Substitutions in an antibody Fv directed at a Streptomycetaceae helix-turn-helix protein

The starting design was an antibody Fv modelled against a helix-turn-helix protein from Streptomycetaceae, where it sat across a helix and a nearby turn between strands. Every structure and binding effect described here was predicted by computation, not measured.

Target sequence: MTLSTAPPPIVGPPTLTAEEKLRLYTPEEVFELKLLRWSPRTLLDQAYAKKIPHTKSGGRICFRLDHIWAIQQAGDVNPATRGRRTRAAA

Starting design: VH: QVQLVQSGAEVKKPGSSVKVSCKASGGSFYDNVMHWVRQAPGQGLEWMGEIYFRINAADYNQRFKGRVTITADESTSTAYMELSSLRSEDTAVYYCARQEEIDGYYALLIWGQGTLVTVSS VL: DIVMTQTPLSLSVTPGQPASISCRSSQSLLQSDGSYSLHWYLQKPGQSPQLLIYEASNRLSGVPDRFSGSGSGTDFTLKISRVEAEDVGVYYCMQMLELPNTFGQGTKLEIK

Co-folded model of the target and the binder:
């Protein structure tokens, strides 16, 4: 049995101020701030393929913090021996 | 100097389809998104949809969903717009327009010359 | 869909006189950085549309300084300080805040 110390996922995004909830990040900002390991090119491809949460503003693909948090959550590895990441948002 | 050159005018019968091409010349298109906009005679501009070239991902104005298909061929720098089940109301000039970044904002800067499509019985 | 409403739909102007075109959106066009996703185009007779003003107030390089854009929220204005013969055509506002992108109905500018 391989043990991992990853904590269980948090239900829902962290509490954010109104300003933080509205802020939009460009793919370049997401990469520069190290909010995700994906390149700006990968973020654009994934967004245009409709595989990740995003929004468009001025024709530009952008991300809110709750989008970024959801992408991070999808990448989590839960080490439970039952191994299913089937939790519906709860 | 990027130019967009569209295919020539077409005359079509109701119920048929038309496919308009738009070839980009010059420049590299890493973030290339091409838009399609039409203009009926004496009328205004109407956005039809857009395509992200790199993965052929299109988004459509729901008004046209089911009748419009937008595709791209990155190797030839050409976008295509196909409109099916043509009606007389589809008589219009069809434009392609390329999205460009200006001071961190996107706008439709470069437009093709337009393609007149006439639908008549 | 965001509805864009232009007034007037037609405008006849003596050369050298000012012109003003209004564009109103059905919802705010404000972006998170305080800018507005609103663009102005001119379509001269027989030509494709050409961009004049982007993001409500920024004049594209090469556009004469007699053109200016202003406004906020839902209410935007394009002004031409001294109309010239080459300004004849149809002016459109356009929003790119939300899909589908939408245009105003157009304002036809003529010289009288």
């Amino acid at each position: 049995m391989t043990l991992s110390t990853a904590p269980p996922p948090i239900v829902g995004p962290p509490t954010l101020t109104a300003e933080e909830k509205l802020r939009l990040y460009t793919p370049e900002e997401v990469f520069e701030l190290k909010l995700l390991r994906w390149s700006p090119r990968t973020l654009l491809d994934q967004a245009y393929a409709k595989k990740i949460p995003h929004t468009k503003s001025g024709g530009r693909i952008c991300f809110r913090l709750d989008h970024i948090w959801a992408i991070q959550q999808a990448g989590d590895v839960n080490p439970a021996t039952r191994g299913r990441r089937t939790r519906a948002a709860a | 100097q990027v130019q967009l050159v569209q295919s020539g005018a077409e005359v079509k019968k109701p119920g048929s389809s038309v496919k308009v091409s738009c070839k980009a010349s010059g420049g590299s298109f890493y973030d290339n998104v091409m838009h399609w906009v039409r203009q009926a005679p004496g009328q205004g501009l109407e956005w039809m949809g857009e395509i992200y070239f790199r993965i052929n991902a299109a988004d459509y104005n729901q008004r046209f969903k089911g009748r419009v298909t937008i595709t791209a061929d990155e190797s030839t720098s050409t976008a295509y717009m196909e409109l099916s089940s043509l009606r007389s109301e589809d008589t219009a000039v069809y434009y392609c327009a390329r999205q460009e970044e200006i001071d961190g904002y996107y706008a439709l800067l470069i437009w093709g010359q337009g393609t007149l499509v006439t639908v008549s019985s | 869909d965001i509805v864009m409403t232009q007034t007037p739909l037609s405008l006849s102007v003596t050369p050298g006189q000012p012109a003003s075109i209004s564009c109103r959106s059905s919802q705010s066009l404000l972006q998170s950085d305080g800018s507005y996703s609103l663009h102005w185009y001119l379509q001269k007779p027989g030509q494709s549309p050409q961009l004049l003003i982007y993001e409500a107030s920024n004049r594209l390089s090469g556009v004469p300084d007699r053109f200016s854009g202003s406004g906020s929220g839902t209410d935007f204005t394009l002004k031409i300080s001294r109309v010239e013969a080459e300004d004849v055509g149809v002016y459109y506002c356009m929003q790119m805040l939300e899909l589908p992108n939408t245009f105003g109905q157009g304002t036809k500018l003529e010289i009288k």

Binder residues carry H: or L: for the heavy or light chain, and target residues have no prefix. Numbering is sequential along each chain.

In CDR-H2, H:Y52, H:R54, H:I55 and H:A57 covered the helical face formed by R41, L44, D45, Y48 and A49, while H:E50 and H:D59 formed salt bridges with K56 and K50, respectively. CDR-H3 and the light chain gathered around the turn from S57 to R60, and L:S32 touched L24. Each round was built on and compared with the best design so far, called the reference.

Round 1 concerned H:I55V, which left predicted binding about the same. Valine is one carbon smaller than isoleucine but still lay against D45, Y48 and A49, suggesting that the extra carbon contributed little. The reference was kept.

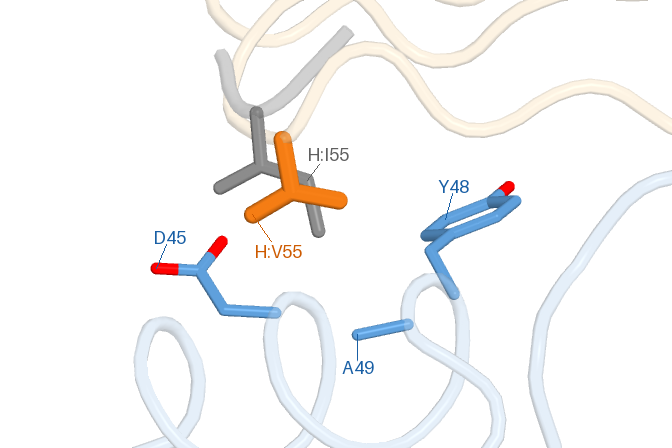
H:I55V beside D45, Y48 and A49, with the old side chain gray, the new one orange and target residues blue. Here and below, any dashes link polar atoms that lie close in one sampled model; the text counts only contacts that most of the models share.

In round 2, the L:S32Q variant was a stronger predicted binder than the reference. Serine at this CDR-L1 position had touched only L24, whereas glutamine also reached R23. The longer reach toward this target loop probably outweighed the loss of packing between L:M96 and G58. The variant became the reference.

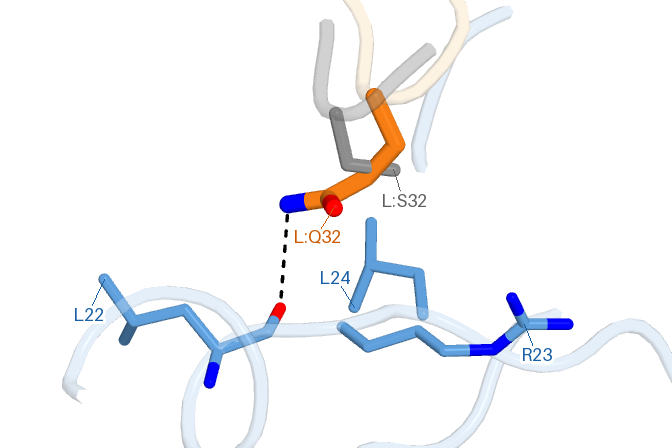
L:S32Q with target residues L22, R23 and L24.

For H:Y30W, L:Q31S and L:L99Y in round 3, predicted binding was down. H:Y30 had rested against R41, L:Q31 had grazed S57 and G58, and L:L99 had just reached K56. The variant could not be placed reliably on the target, so no contact singled out a cause, and it was dropped.

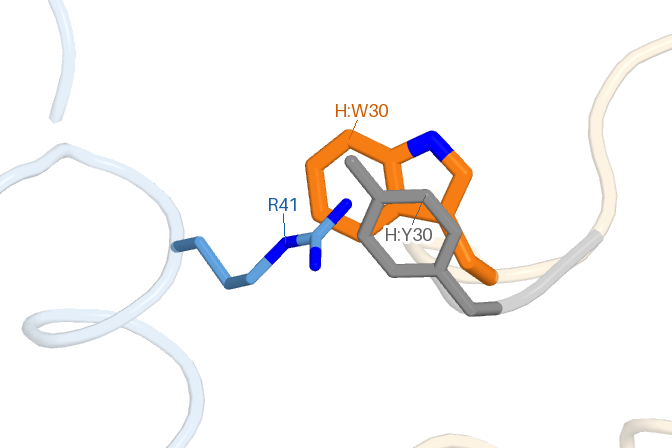
H:Y30W with target residue R41.

The H:Y106Q variant of round 4 was predicted to engage the target more strongly than the reference did. In CDR-H3, tyrosine had lain against G59 and R60; glutamine met G58 and G59, and the L:L97 backbone gained a hydrogen bond to S57. A slimmer side chain may have let the glycine turn settle closer to the light chain. The substitution was carried forward.

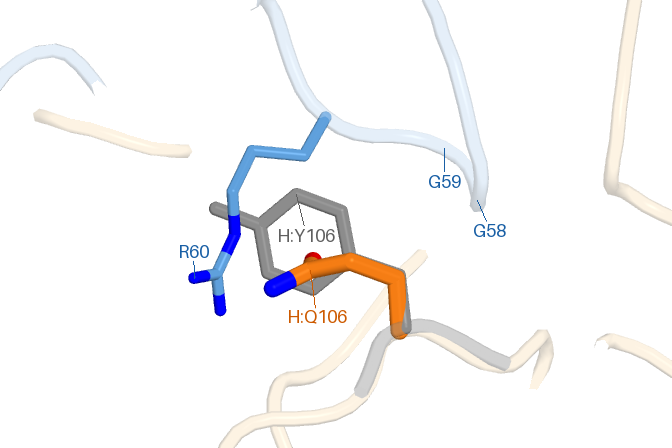
H:Y106Q with target residues G58, G59 and R60.

With H:R54S, H:Y105F and L:L97I in round 5, the modelled hold on the target loosened greatly. H:R54 had formed a salt bridge with D45, H:Y105 had brushed R60, and the L:L97 backbone had hydrogen-bonded to S57 and G58. No dependable pose emerged. Removing the charge opposite D45 was a plausible cause, but the substitutions were not separated, and none was kept.

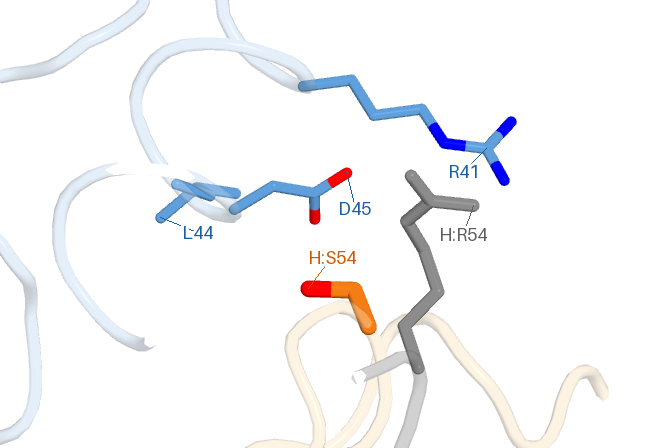
H:R54S laid onto the earlier pose, near R41, L44 and D45.

Round 6 turned to H:I55R, which badly hurt predicted binding. Isoleucine had fitted against D45, Y48 and A49, and the arginine variant had no reliable placement. Despite the nearby acid, this spot probably lacked room for a long, charged side chain.

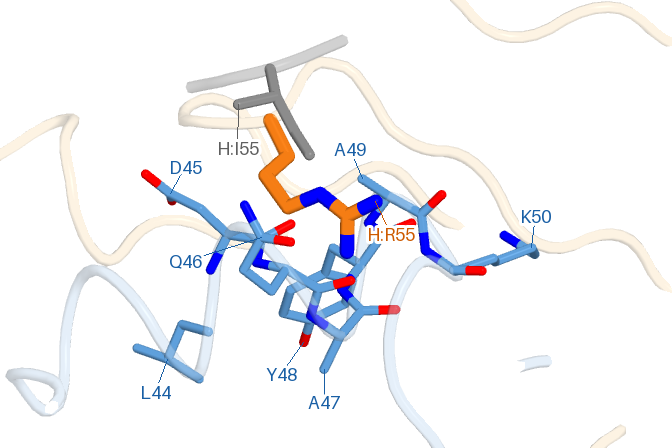
H:I55R laid onto the earlier pose, near target residues L44 to K50.

As a variant of the reference, H:Y52L in round 7 was a far weaker predicted binder. Tyrosine had spanned L44, D45 and Y48 and hydrogen-bonded to D45. The new pose was uncertain, but leucine lacks both the broad ring and the hydroxyl, which could explain the loss.

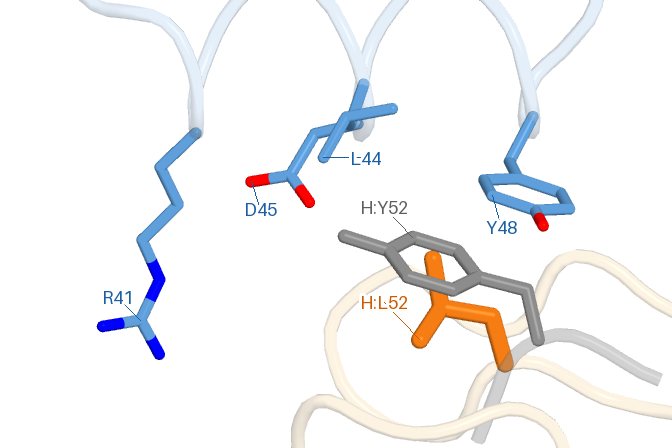
H:Y52L with target residues R41, L44, D45 and Y48.

For L:Q31L in round 8, predicted binding was essentially flat. Glutamine had only skimmed G58, while leucine settled against S57 and G58. However, the hydrogen bond from the L:L97 backbone to S57 disappeared, perhaps cancelling the gain. The reference stood.

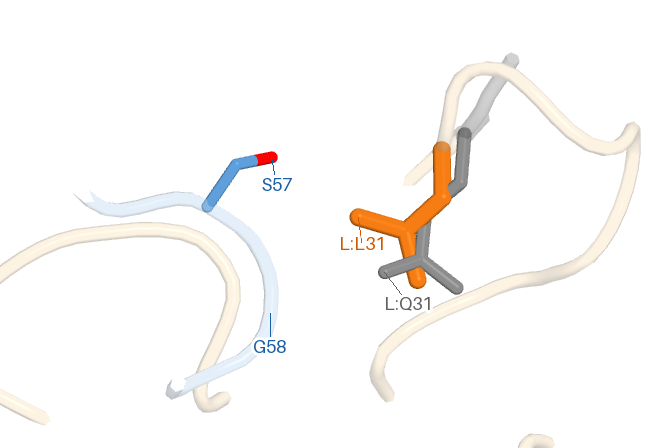
L:Q31L with target residues S57 and G58.

The H:Y52P variant of round 9 was predicted to engage the target far less strongly than the reference did. It yielded no trustworthy pose. Proline could supply neither the aromatic surface against the helix nor the hydrogen bond to D45, and its constrained backbone may also have distorted CDR-H2.

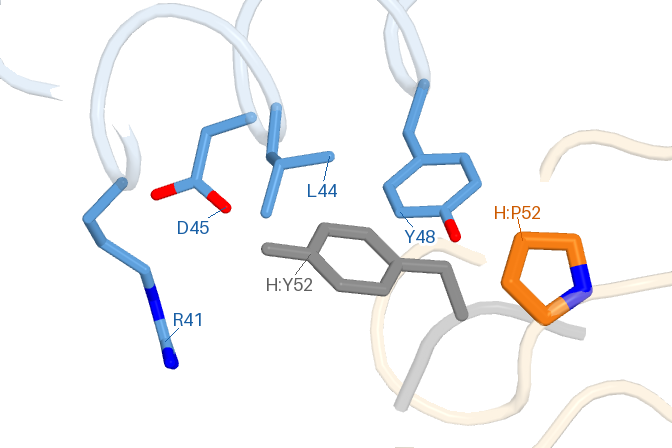
H:Y52P with target residues R41, L44, D45 and Y48.

With H:Q106Y and L:Q32N in round 10, the computed hold loosened sharply. L:Q32 had touched R23 and L24 and hydrogen-bonded to the backbone of L22 and L24; the shorter asparagine merely touched L24. The restored tyrosine shifted its packing from G58 and G59 to G59 and R60, and made a backbone hydrogen bond with G58. L:Q31 gained bonds to S57 and G58, but L:M96 lost its backbone bond to G59, and L:L97 lost those to S57 and G58. Either substitution could have driven the decline, and both were discarded.

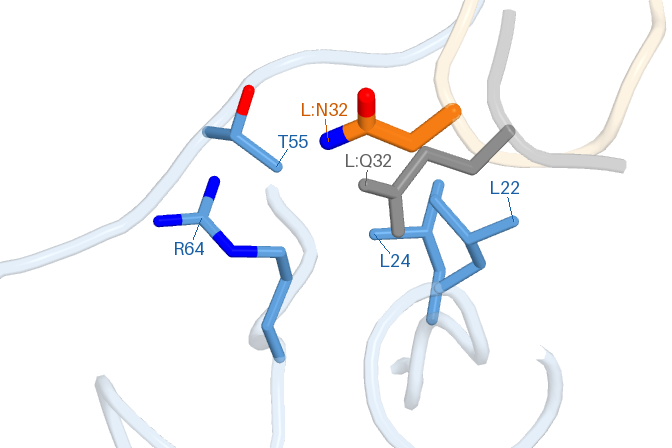
L:Q32N near L22, L24, T55 and R64, with the old binder laid onto the new pose.

Round 11 examined H:E50D, which hurt predicted binding. Aspartate kept the salt bridge with K56, and H:D59 also paired with that lysine. However, H:Y52 and H:R54 lost their packing against D45, and H:E101 lost its salt bridge with R60. Reaching K56 with a shorter acid may have pulled the interface out of position.

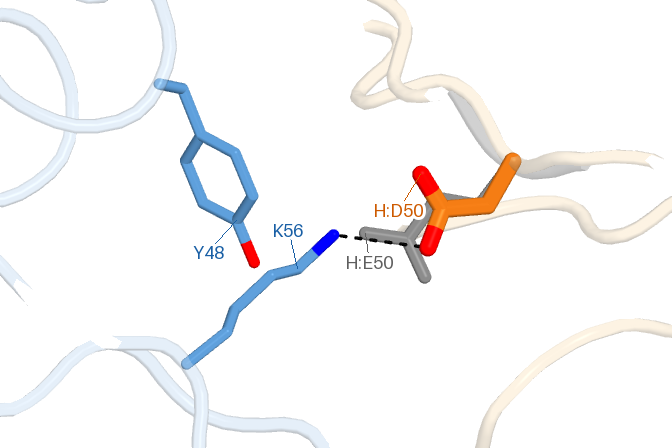
H:E50D with target residues Y48 and K56.

In round 12, the variant carrying H:I55V, L:L99Y and L:N101Y was a stronger predicted binder. H:V55 preserved the contacts with D45, Y48 and A49. In CDR-L3, L:Y99 kept leucine's contact with K56 and added a hydrogen bond, while L:Y101 lightly touched K56 and G59, where asparagine had made no steady contact. H:V33 also met Y48, and L:L97 lost its bond to S57. Because H:I55V alone had been neutral earlier, the tyrosines were the likelier contributors, though neither was tested alone. All three entered the reference.

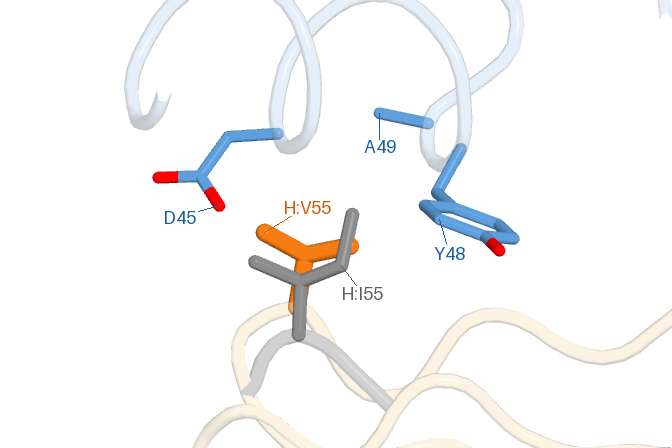
H:I55V with target residues D45, Y48 and A49.

For H:Y52L on this new reference, in round 13, predicted binding was down. Leucine retained Y48 but lost L44 and D45, including the hydrogen bond, and H:A57 came away from Y48. A hydrophobic side chain alone appeared insufficient here.

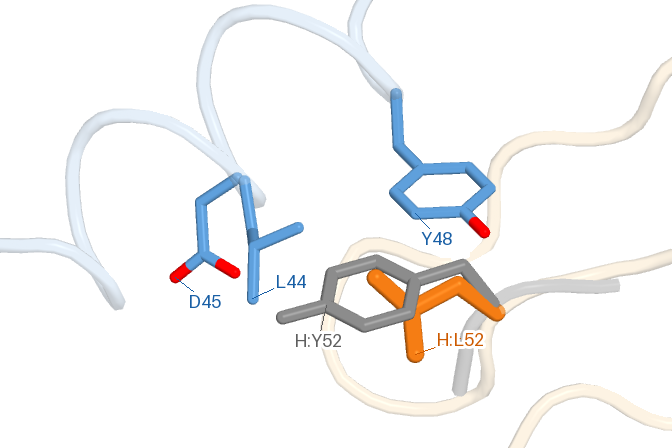
H:Y52L with target residues L44, D45 and Y48.

The H:E50V variant of round 14 was predicted to engage the target much less strongly than the reference did. Valine could not replace glutamate's salt bridge with K56, and no credible pose was found. Together with the aspartate result, this suggested that both charge and length mattered.

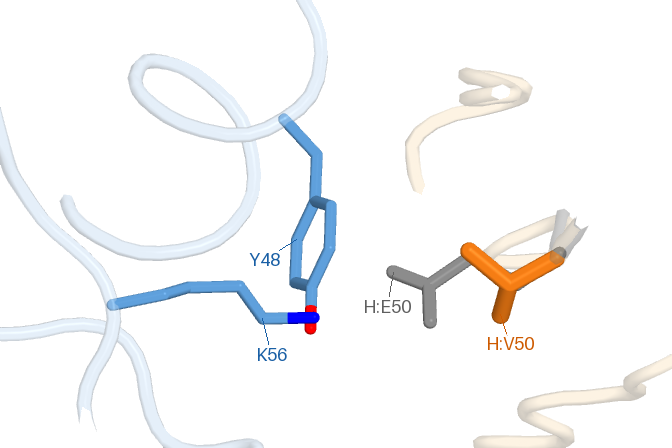
H:E50V laid onto the earlier pose, near Y48 and K56.

With H:R54W in round 15, the modelled hold loosened greatly. Tryptophan still leaned on R41 and removed the positive charge beside it, but gave up both the packing and the salt bridge with D45. Pairing with D45 was apparently worth more than relieving the repulsion from R41.

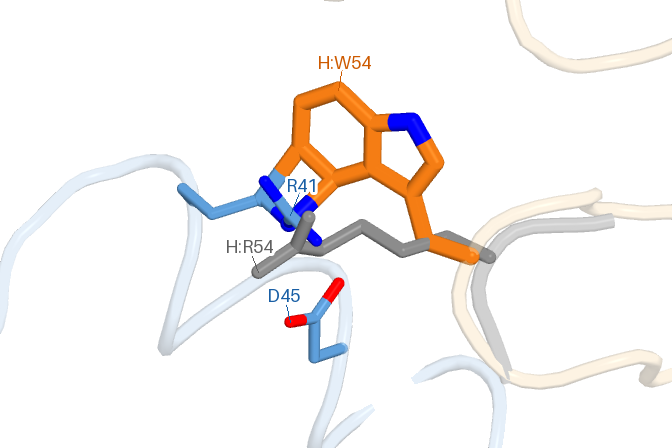
H:R54W with target residues R41 and D45.

Round 16 combined H:R54W, H:Q99N and H:Q106N, which severely hurt predicted binding. In the reference, H:R54 had paired with D45, H:Q99 had hydrogen-bonded to the G59 backbone, and H:Q106 had touched G59 and R60. The variant could not be positioned with confidence. Since H:R54W was very damaging alone, the effect of shortening the glutamines remained unknown.

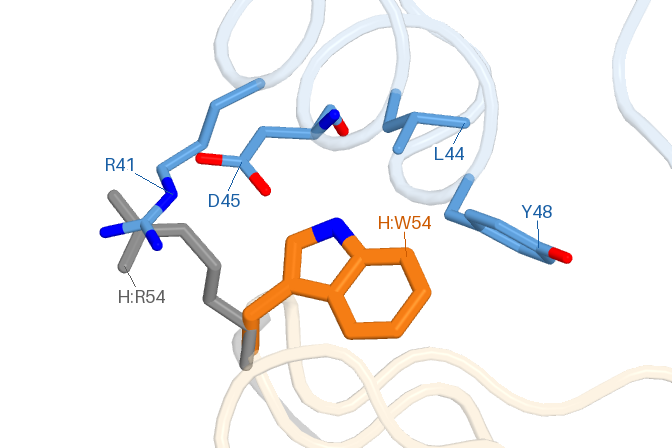
H:R54W laid onto the earlier pose, near R41, L44, D45 and Y48.

In round 17, the variant with H:A57G and L:Q31L was a stronger predicted binder. Glycine barely reached Y48, against which alanine had rested, and leucine traded glutamine's hydrogen bond to the G58 backbone for packing against S57 and G58. These contacts did not clearly explain the gain. L:Q31L had been neutral on an earlier reference and H:A57G was never tried alone, so the credit went to the pair, which was carried forward.

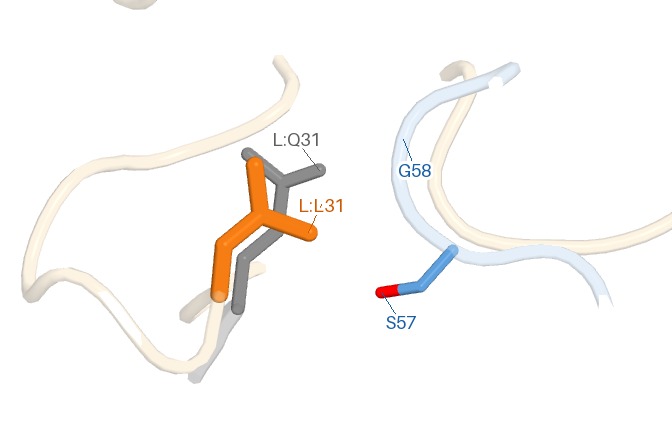
L:Q31L with target residues S57 and G58.

For H:Y52L in round 18, predicted binding was down again. Leucine touched only Y48, forfeiting tyrosine's contacts with L44 and D45, and a new contact between H:Q106 and G58 evidently did not compensate. The reference was kept.

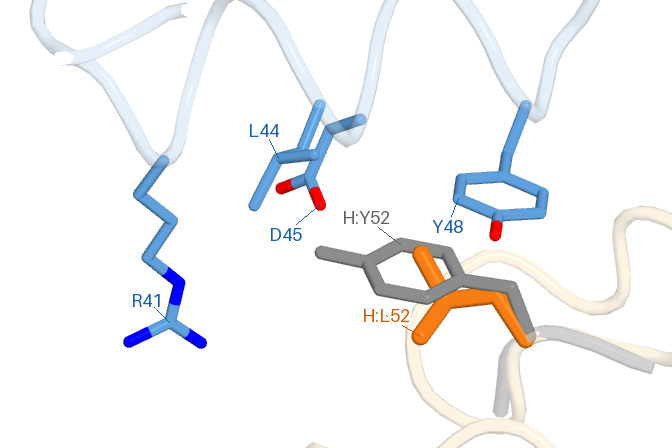
H:Y52L with target residues R41, L44, D45 and Y48.

The best design was that of round 17, carrying H:I55V, H:A57G, H:Y106Q, L:Q31L, L:S32Q, L:L99Y and L:N101Y. It was predicted to bind far better than the starting design, and its interface was modelled with moderate confidence.

Final design: VH: QVQLVQSGAEVKKPGSSVKVSCKASGGSFYDNVMHWVRQAPGQGLEWMGEIYFRVNGADYNQRFKGRVTITADESTSTAYMELSSLRSEDTAVYYCARQEEIDGYQALLIWGQGTLVTVSS VL: DIVMTQTPLSLSVTPGQPASISCRSSQSLLLQDGSYSLHWYLQKPGQSPQLLIYEASNRLSGVPDRFSGSGSGTDFTLKISRVEAEDVGVYYCMQMLEYPYTFGQGTKLEIK

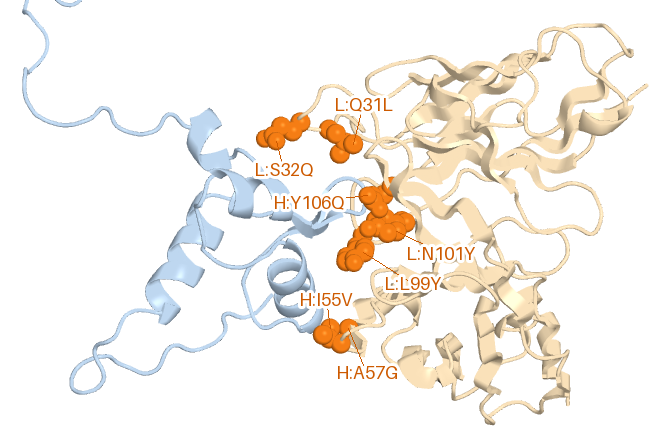
The final complex, with the target pale blue, the binder pale orange and side chains that differ from the start as orange spheres.

At the target helix, the predictions favored tyrosine at H:52 to cover L44 and Y48 and bond to D45, arginine at H:54 to pair with D45, and a compact hydrophobic residue, valine or isoleucine, at H:55. K56 was best served by glutamate at H:50, joined by tyrosine at L:99, while aspartate at H:59 paired with K50. The glycine turn was held through its backbone by H:Q99, L:M96 and L:L97, with glutamine preferred to tyrosine beside it at H:106. Glutamine at L:32 supplied the reach to the L24 loop. The tyrosines at L:99 and L:101, glycine at H:57 and leucine at L:31 were favored only within combinations. The predictions argued against leucine or proline at H:52, loss of the positive charge at H:54, arginine at H:55, and a shorter or uncharged side chain at H:50.